# Edits to a minibinder against small nuclear ribonucleoprotein Sm D2

Target, Sm D2: MSLLNKPKTEMTPEELQKREEEEFNTGPLSVLTQSVKNNTQVLVNCRNNKKLLGRVKAFDRHCNMVLENVKEMWTEVPKSGKGKKKSKPVNKDRYISKMFLRGDSVIVVLRNPLITGK

Starting binder: ELLRLILEPNKEDKIADMSILDRDDKTDEDDLNAIKEVFQFLLDEGFKIKIKGAEDGAGELKDILEYLKNR

Folding the sequences together gives this model.
């Protein structure tokens, strides 16, 4: 029972600031807060069929993120002219030193990805 | 608003806590399949996924997917 249960229209500016702090420290976004504080990596599955492995430098409540030391990964299936031939996927990646990620592209954030084999 | 999940795998107890950031009215079947891929990967690595609101145990893949389909 916290400020998260109170309508924002009834809050003073101090209560709004306190609500934001509570949201980032105790809510689901606390994972991103801890990632920023501890400089740990996250794996982000994006709607553009790409995965981003990087460190979160900053984020907001909408999952907009500034990521650093990013390994962007995706899989391509080569287009042959043969409709019945099975084409094996090809893994691609590239390095991005710093990027902005729109929150509306985020599907899943996986903290501490060393266990994922990426 | 878009469905967004945060997964926190803990290597010591092999439990991945799952938090749901937003209820999503625009998640399509392709997005759900991408989510299944991550779940299946964690389960294949030996993790159990604990859903917010579940009892003491981690859910099985079928329970997790059923929850997401019926939300």

All structures and binding effects described here are computed, and none has been measured.

## Arg4→Gln, Glu8→Pro and Val38→Thr

The predicted effect of these edits is negative relative to the starting binder, which serves as the parent. In the parent's first strand, Arg4 hydrogen-bonds to the backbone of target His62 and Gly103, and Glu8 touches target Val31. Val38, in the binder's first helix, rests against target Val108. The candidate cannot be placed reliably, so its contacts are unknown. Proline may disturb the strand, and threonine brings a hydroxyl to a nonpolar contact.

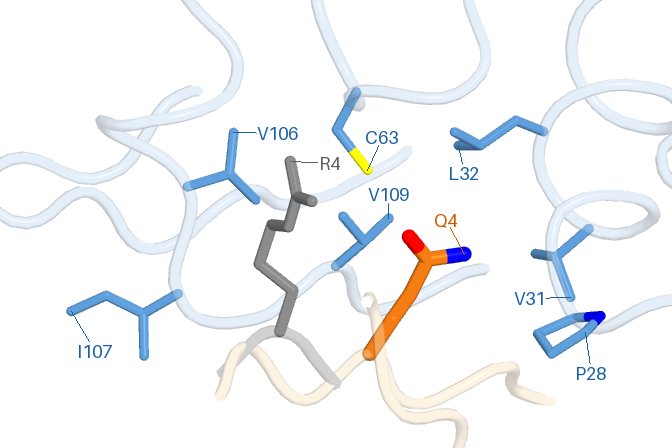
Arg4→Gln overlaid on the parent's pose near target Cys63 and Val106, with the old side chain gray, the new one orange and target residues blue. Only one of the repeated predictions is pictured each time, with dashes for its possible hydrogen bonds; the text counts only contacts that most of the models share.

## Leu21→Arg and Leu42→Tyr

This pair has a negative predicted effect. In the parent, Leu21 on the second strand meets target Pro28 and Leu29, while Leu42 in the first helix meets target Leu110. Both edits put larger, more polar side chains at hydrophobic contacts, but without a dependable model of the complex, neither can be singled out.

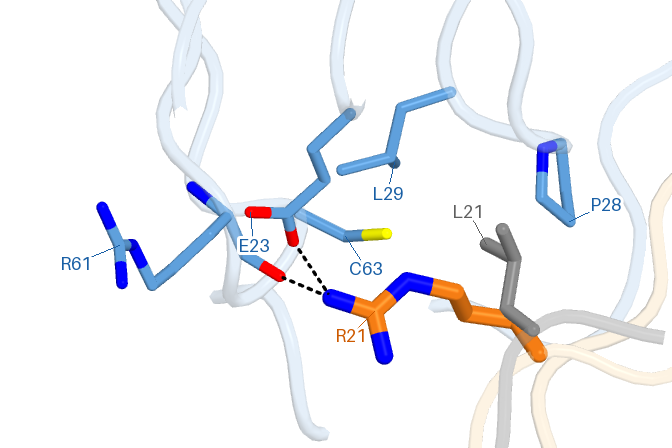
Leu21→Arg with target Pro28, Leu29 and Arg61.

## Leu5→Ala, Ile6→Phe and Pro9→Ile

For these first-strand edits, the predicted effect is positive, and the candidate becomes the parent. Binder Ala5 gives up leucine's contact with target Val108 but keeps the backbone hydrogen bonds to target Ile107 and Val109. Binder Ile6 reached only target Pro28 and Val31, whereas Phe6 also reaches Leu29, Leu32, Cys63 and Val109. Its ring appears to fill a hydrophobic patch between the target's helix and strands.

Binder Ile9 retains proline's contact with target Leu110, trades Ile115 for Arg111 and Asn112, and forms a backbone hydrogen bond with Arg111. Unlike proline, isoleucine has an amide hydrogen, which may help extend the strand pairing. Elsewhere, binder Lys11 gains a hydrogen bond to the backbone of target Pro113, and binder Phe41 and Glu45 meet target Leu114. Binder Glu8 leaves target Val31, and binder Leu42 leaves target Leu110. The edits' separate contributions are unresolved.

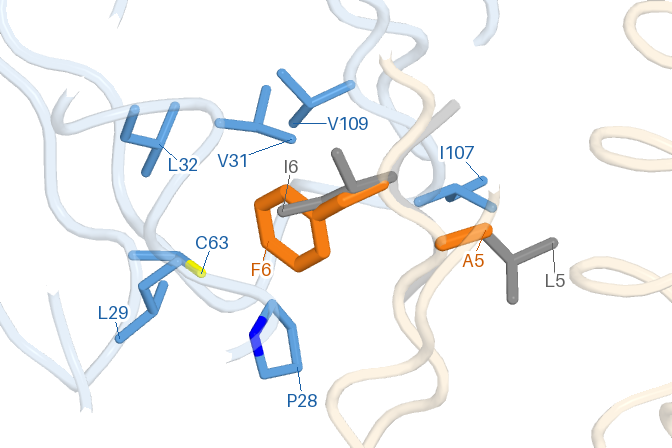
Ile6→Phe and Leu5→Ala with target Pro28, Val31, Ile107 and Val109.

## Arg4→Gln, Glu8→Asp and Ser19→Ala

Here the predicted effect is negative. The parent's Arg4 bonds to the backbone of target Gly103, its Glu8 now forms a salt bridge with target Arg111, and its Ser19, on the second strand, touches target Pro28. The edits remove a charge, shorten an acid and delete a hydroxyl, respectively. The candidate's position on the target is too uncertain to show which matters.

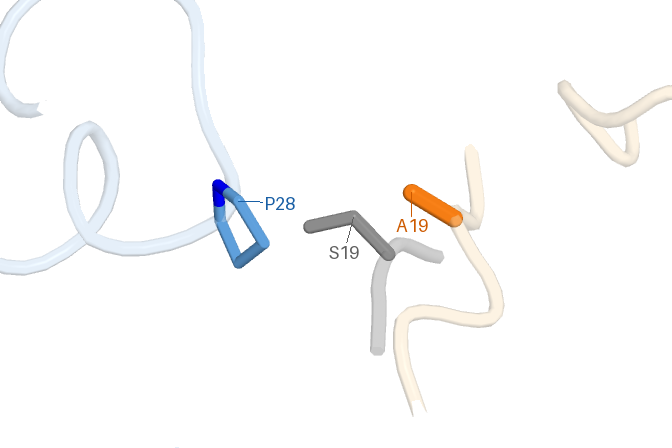
Ser19→Ala overlaid on the parent's pose beside target Pro28.

## Glu8→Tyr, Asp31→Tyr and Glu45→Ile

Replacing these acidic residues gives a negative predicted effect. In the parent, Glu8 pairs with target Arg111, while in the first helix Asp31 pairs with target Arg47 and Glu45 touches target Leu114. No trustworthy binding geometry emerges. Tyrosine cannot form either salt bridge, so lost charge pairing is a plausible cause.

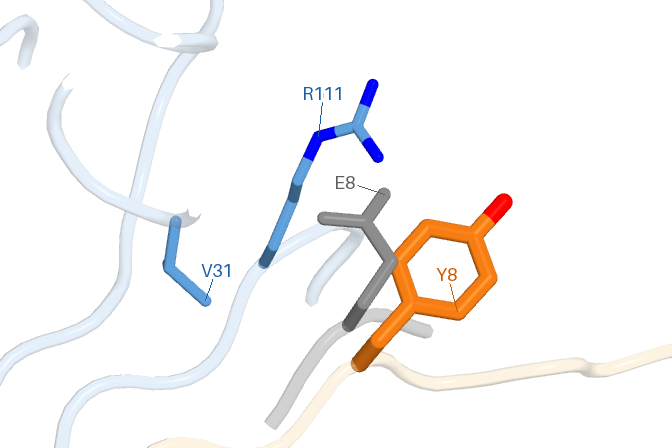
Glu8→Tyr with target Val31 and Arg111.

## Leu2→Pro and Phe41→Val

The predicted effect is positive, and both edits carry forward into a new parent. In the binder's N-terminal loop, Pro2 touches target Arg47 and Asp104, just as leucine did. In the first helix, Val41 only grazes target Leu114, which phenylalanine contacted more fully. These contacts do not explain the gain, although proline might steady the approach to the first strand.

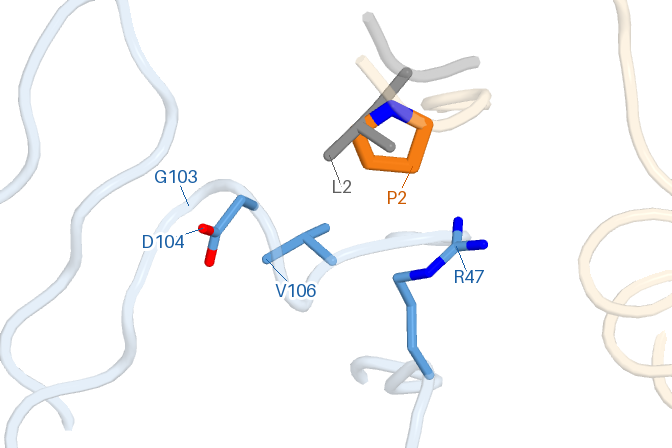
Leu2→Pro with target Arg47 and Asp104.

## Arg4→Gln and Glu8→Pro

Together these edits have a strongly negative predicted effect, and the binding arrangement is unresolved. The parent's Arg4 bonds to the backbone of target His62 and Gly103, and its Glu8 pairs with target Arg111. Proline removes that acid and constrains the backbone between binder Leu7 and Ile9, both of which hydrogen-bond to the target strand. This makes Pro8 a likely liability, though it is not tested alone.

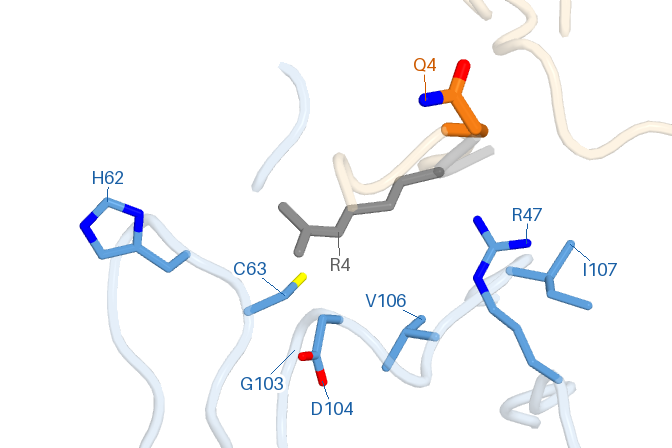
Arg4→Gln with target His62, Gly103 and Val106.

## Phe6→Trp and Lys11→Arg

Enlarging these side chains produces a negative predicted effect. Binder Trp6 touches the same hydrophobic residues as phenylalanine. In the loop after the first strand, binder Arg11 keeps lysine's bond to the backbone of target Pro113 and adds one to Asn112. Binder Ala5 also gains contact with target Val108. The contacts offer no clear reason for the decline; the larger indole may simply fit less well.

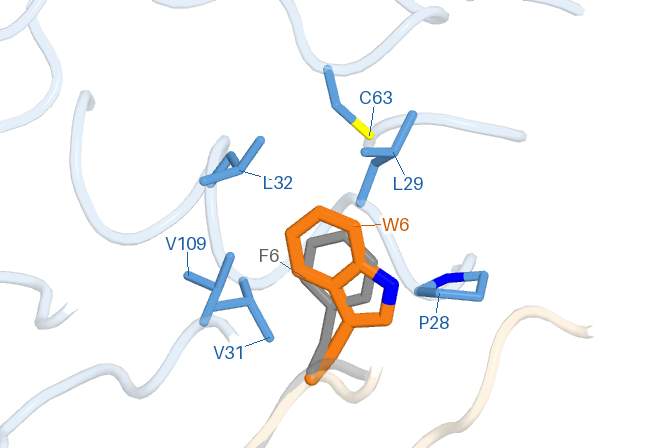
Phe6→Trp with target Pro28, Leu29, Val31, Leu32, Cys63 and Val109.

## Arg4→Gln and Leu21→Arg

The predicted effect of this pair is neutral, and the parent is retained. Binder Gln4 bonds to the backbone of target Gly103 and Val106, where arginine bonded to His62 and Gly103. Binder Arg21 keeps leucine's contact with target Pro28, adds Leu29 and His62, and bonds to the backbone of Arg61. Binder Pro2 loses target Asp104. Gains and losses may balance, and Gln4 is evidently compatible with the modelled interface, which points toward its companion edits in the earlier declines.

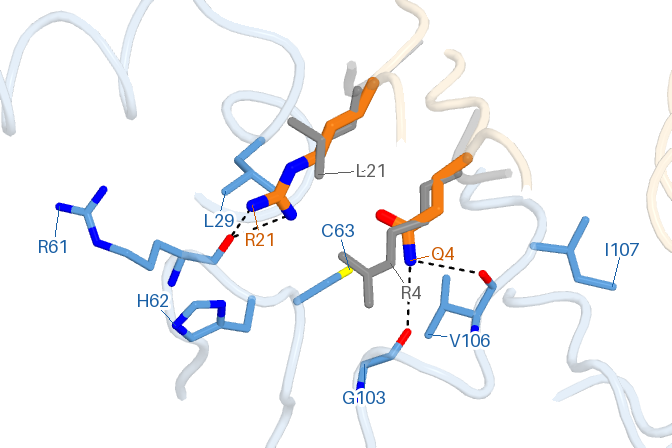
Arg4→Gln and Leu21→Arg with target Arg61, His62, Gly103 and Val106.

## Ser19→Pro and Ala34→Ser

A negative predicted effect follows these edits. Binder Pro19 still touches target Pro28, and Ser34, in the binder's first helix, still touches target Ile107. Binder Glu1 gains a hydrogen bond to target His62 and binder Ala5 meets target Val108, while binder Pro2 loses target Asp104. The cause may lie within the binder, since proline suits strands poorly and serine favors helices less than alanine does.

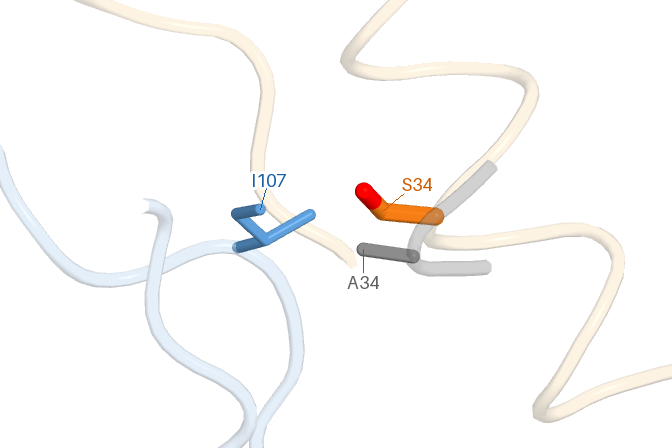
Ala34→Ser beside target Ile107.

## Pro2→Tyr, Phe6→Leu and Glu8→Asp

With these edits, the predicted effect is negligible, and the parent stays. Binder Tyr2 keeps proline's contacts with target Arg47 and Asp104, and binder Asp8 preserves the salt bridge to target Arg111. Binder Leu6 holds target Val31, Leu32 and Val109 but no longer reaches Pro28, Leu29 or Cys63. A smaller hydrophobic residue and a shorter acid thus appear tolerable, at least in this combination.

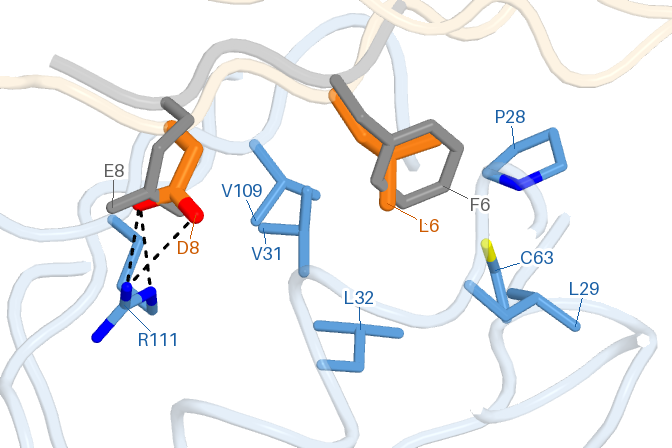
Phe6→Leu and Glu8→Asp with target Val31, Leu32, Val109 and Arg111.

## Phe6→Lys and Lys11→Phe

This exchange has a large negative predicted effect and leaves no credible model of the complex. Lysine at binder position 6 would bring a charge into the hydrophobic patch around target Val31 and Val109. Phenylalanine at binder position 11 cannot supply lysine's side-chain hydrogen bond to the backbone of target Pro113. Either mismatch could account for the result.

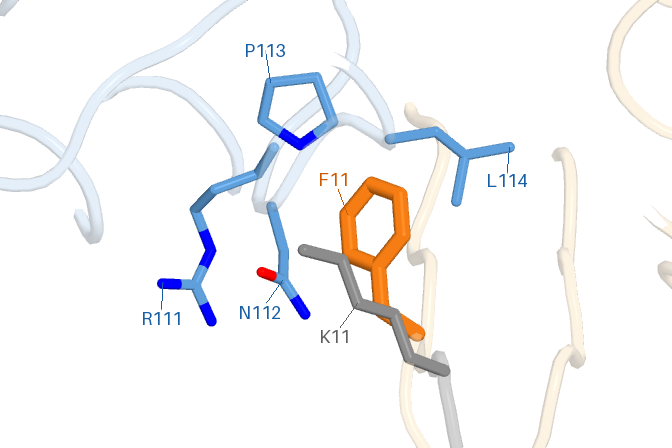
Lys11→Phe overlaid on the parent's pose near target Asn112, Pro113 and Leu114.

## Arg4→Thr, Ser19→Trp and Ala34→Gln

The predicted effect amounts to little change, so none of these edits is kept. Binder Thr4 bonds to the backbone of target Val106 in place of His62 and Gly103. Binder Trp19 extends serine's contact with target Pro28 to Gly27 and Val31, and binder Gln34 stays against target Ile107. Binder Leu3 gains a backbone hydrogen bond to target Arg47, but binder Glu37 loses its salt bridge with target Lys51, and binder Val38 loses target Leu110. The new contacts may only offset the losses.

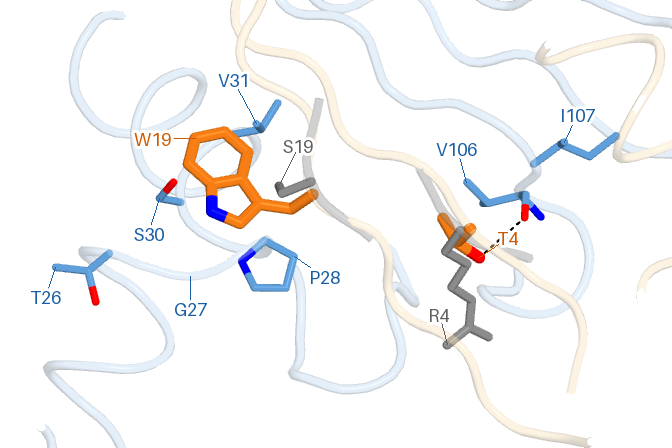
Arg4→Thr and Ser19→Trp with target Gly27, Pro28, Val31 and Val106.

## Pro2→Phe and Ile9→Tyr

For these aromatic replacements, the predicted effect is sharply negative, and the candidate has no well-defined placement. The parent's Pro2 touches target Arg47 and Asp104, while its Ile9 lies against target Leu110, Arg111 and Asn112 and makes backbone hydrogen bonds there. Because the similar Tyr2 was tolerated, Tyr9 is the likelier cause, perhaps by crowding the end of the paired strands.

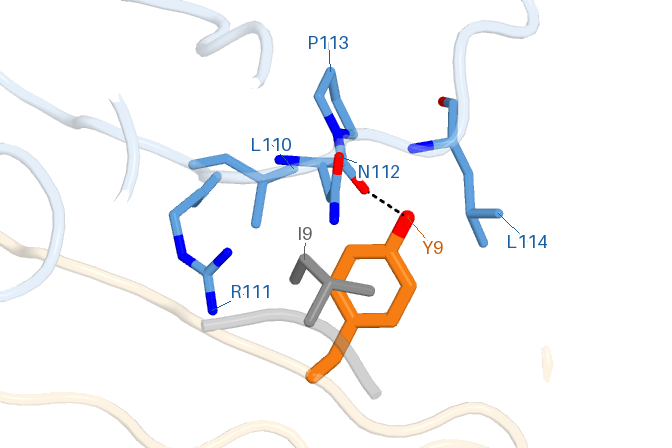
Ile9→Tyr with target Leu110, Arg111 and Asn112.

## Leu7→Ile and Glu37→Tyr

The predicted effect is negative by a wide margin. Binder Ile7 keeps leucine's backbone bonds to target Val109 and Arg111 and adds contact with Val108 and Leu110. In the first helix, binder Tyr37 only brushes target Lys51, with which glutamate formed a salt bridge, and binder Val38 loses target Leu110. Both of those losses also occurred in the neutral Thr4 candidate, so they do not readily explain so large a drop. Isoleucine's branching near the backbone may fit poorly.

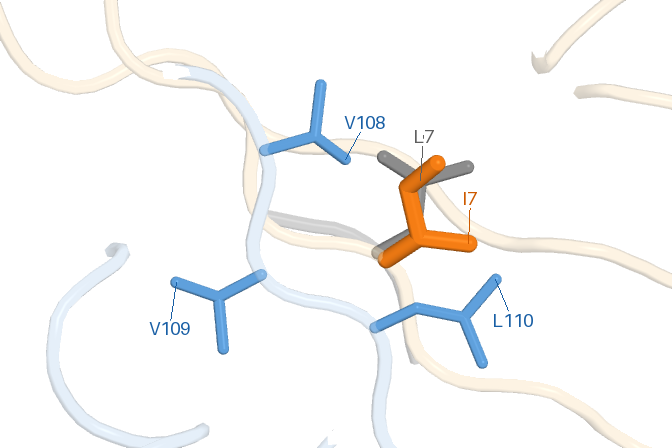
Leu7→Ile with target Val108, Val109 and Leu110.

## Arg4→Gln and Leu42→Tyr

This combination has a positive predicted effect and replaces the parent. Binder Gln4 again bonds to the backbone of target Gly103 and Val106, giving up His62 and Cys63. Where binder Leu42 touched only target Leu114, Tyr42 also reaches Leu110 and hydrogen-bonds to the backbone of Leu114. Binder Val38 loses target Leu110.

Tyrosine plausibly suits this site by offering a ring to the leucines and a hydroxyl to the backbone. However, it is not tested alone, and its earlier pairing with Arg21 on the starting binder was unfavorable, so any benefit seems to depend on context.

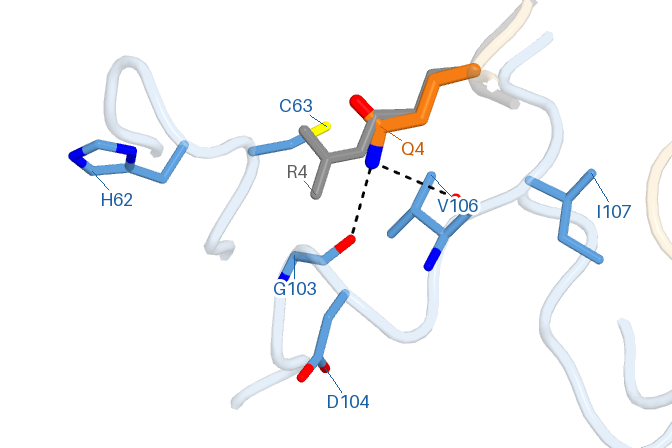
Arg4→Gln with target His62, Gly103 and Val106.

## What the predictions favor against Sm D2

The last candidate is the best overall, with a confidently modelled interface and far better predicted binding than the start. It carries Leu2→Pro, Arg4→Gln, Leu5→Ala, Ile6→Phe, Pro9→Ile, Phe41→Val and Leu42→Tyr.

Final binder: EPLQAFLEINKEDKIADMSILDRDDKTDEDDLNAIKEVFQVYLDEGFKIKIKGAEDGAGELKDILEYLKNR

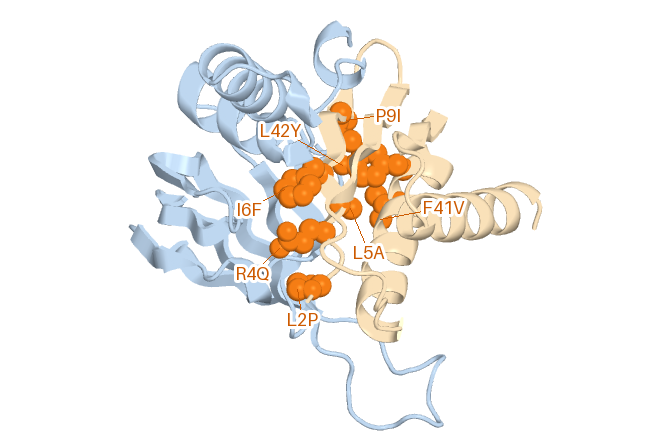
The final complex, with the target pale blue, the binder pale orange and side chains that differ from the start as orange spheres.

The predictions favor a binder strand whose positions 5, 7 and 9 pair with the backbone of target Ile107 to Arg111. Alanine suffices at position 5, with leucine at 7 and isoleucine at 9. Binder position 6 favors a hydrophobic side chain, phenylalanine or possibly leucine, facing target Val31 and Val109.

Around this strand, the favored binder has hydrogen-bond donors at positions 4 and 11 to meet the target backbone, and Tyr42 against target Leu110 and Leu114. Acids at binder positions 8, 31 and 37 complement target Arg111, Arg47 and Lys51, respectively.

Although each was tested only alongside other edits, the changes the predictions suggest avoiding are proline within the binder's strands, lysine or tryptophan at position 6, isoleucine at 7, aromatic residues at 9 or 11, and replacement of those acids with tyrosine.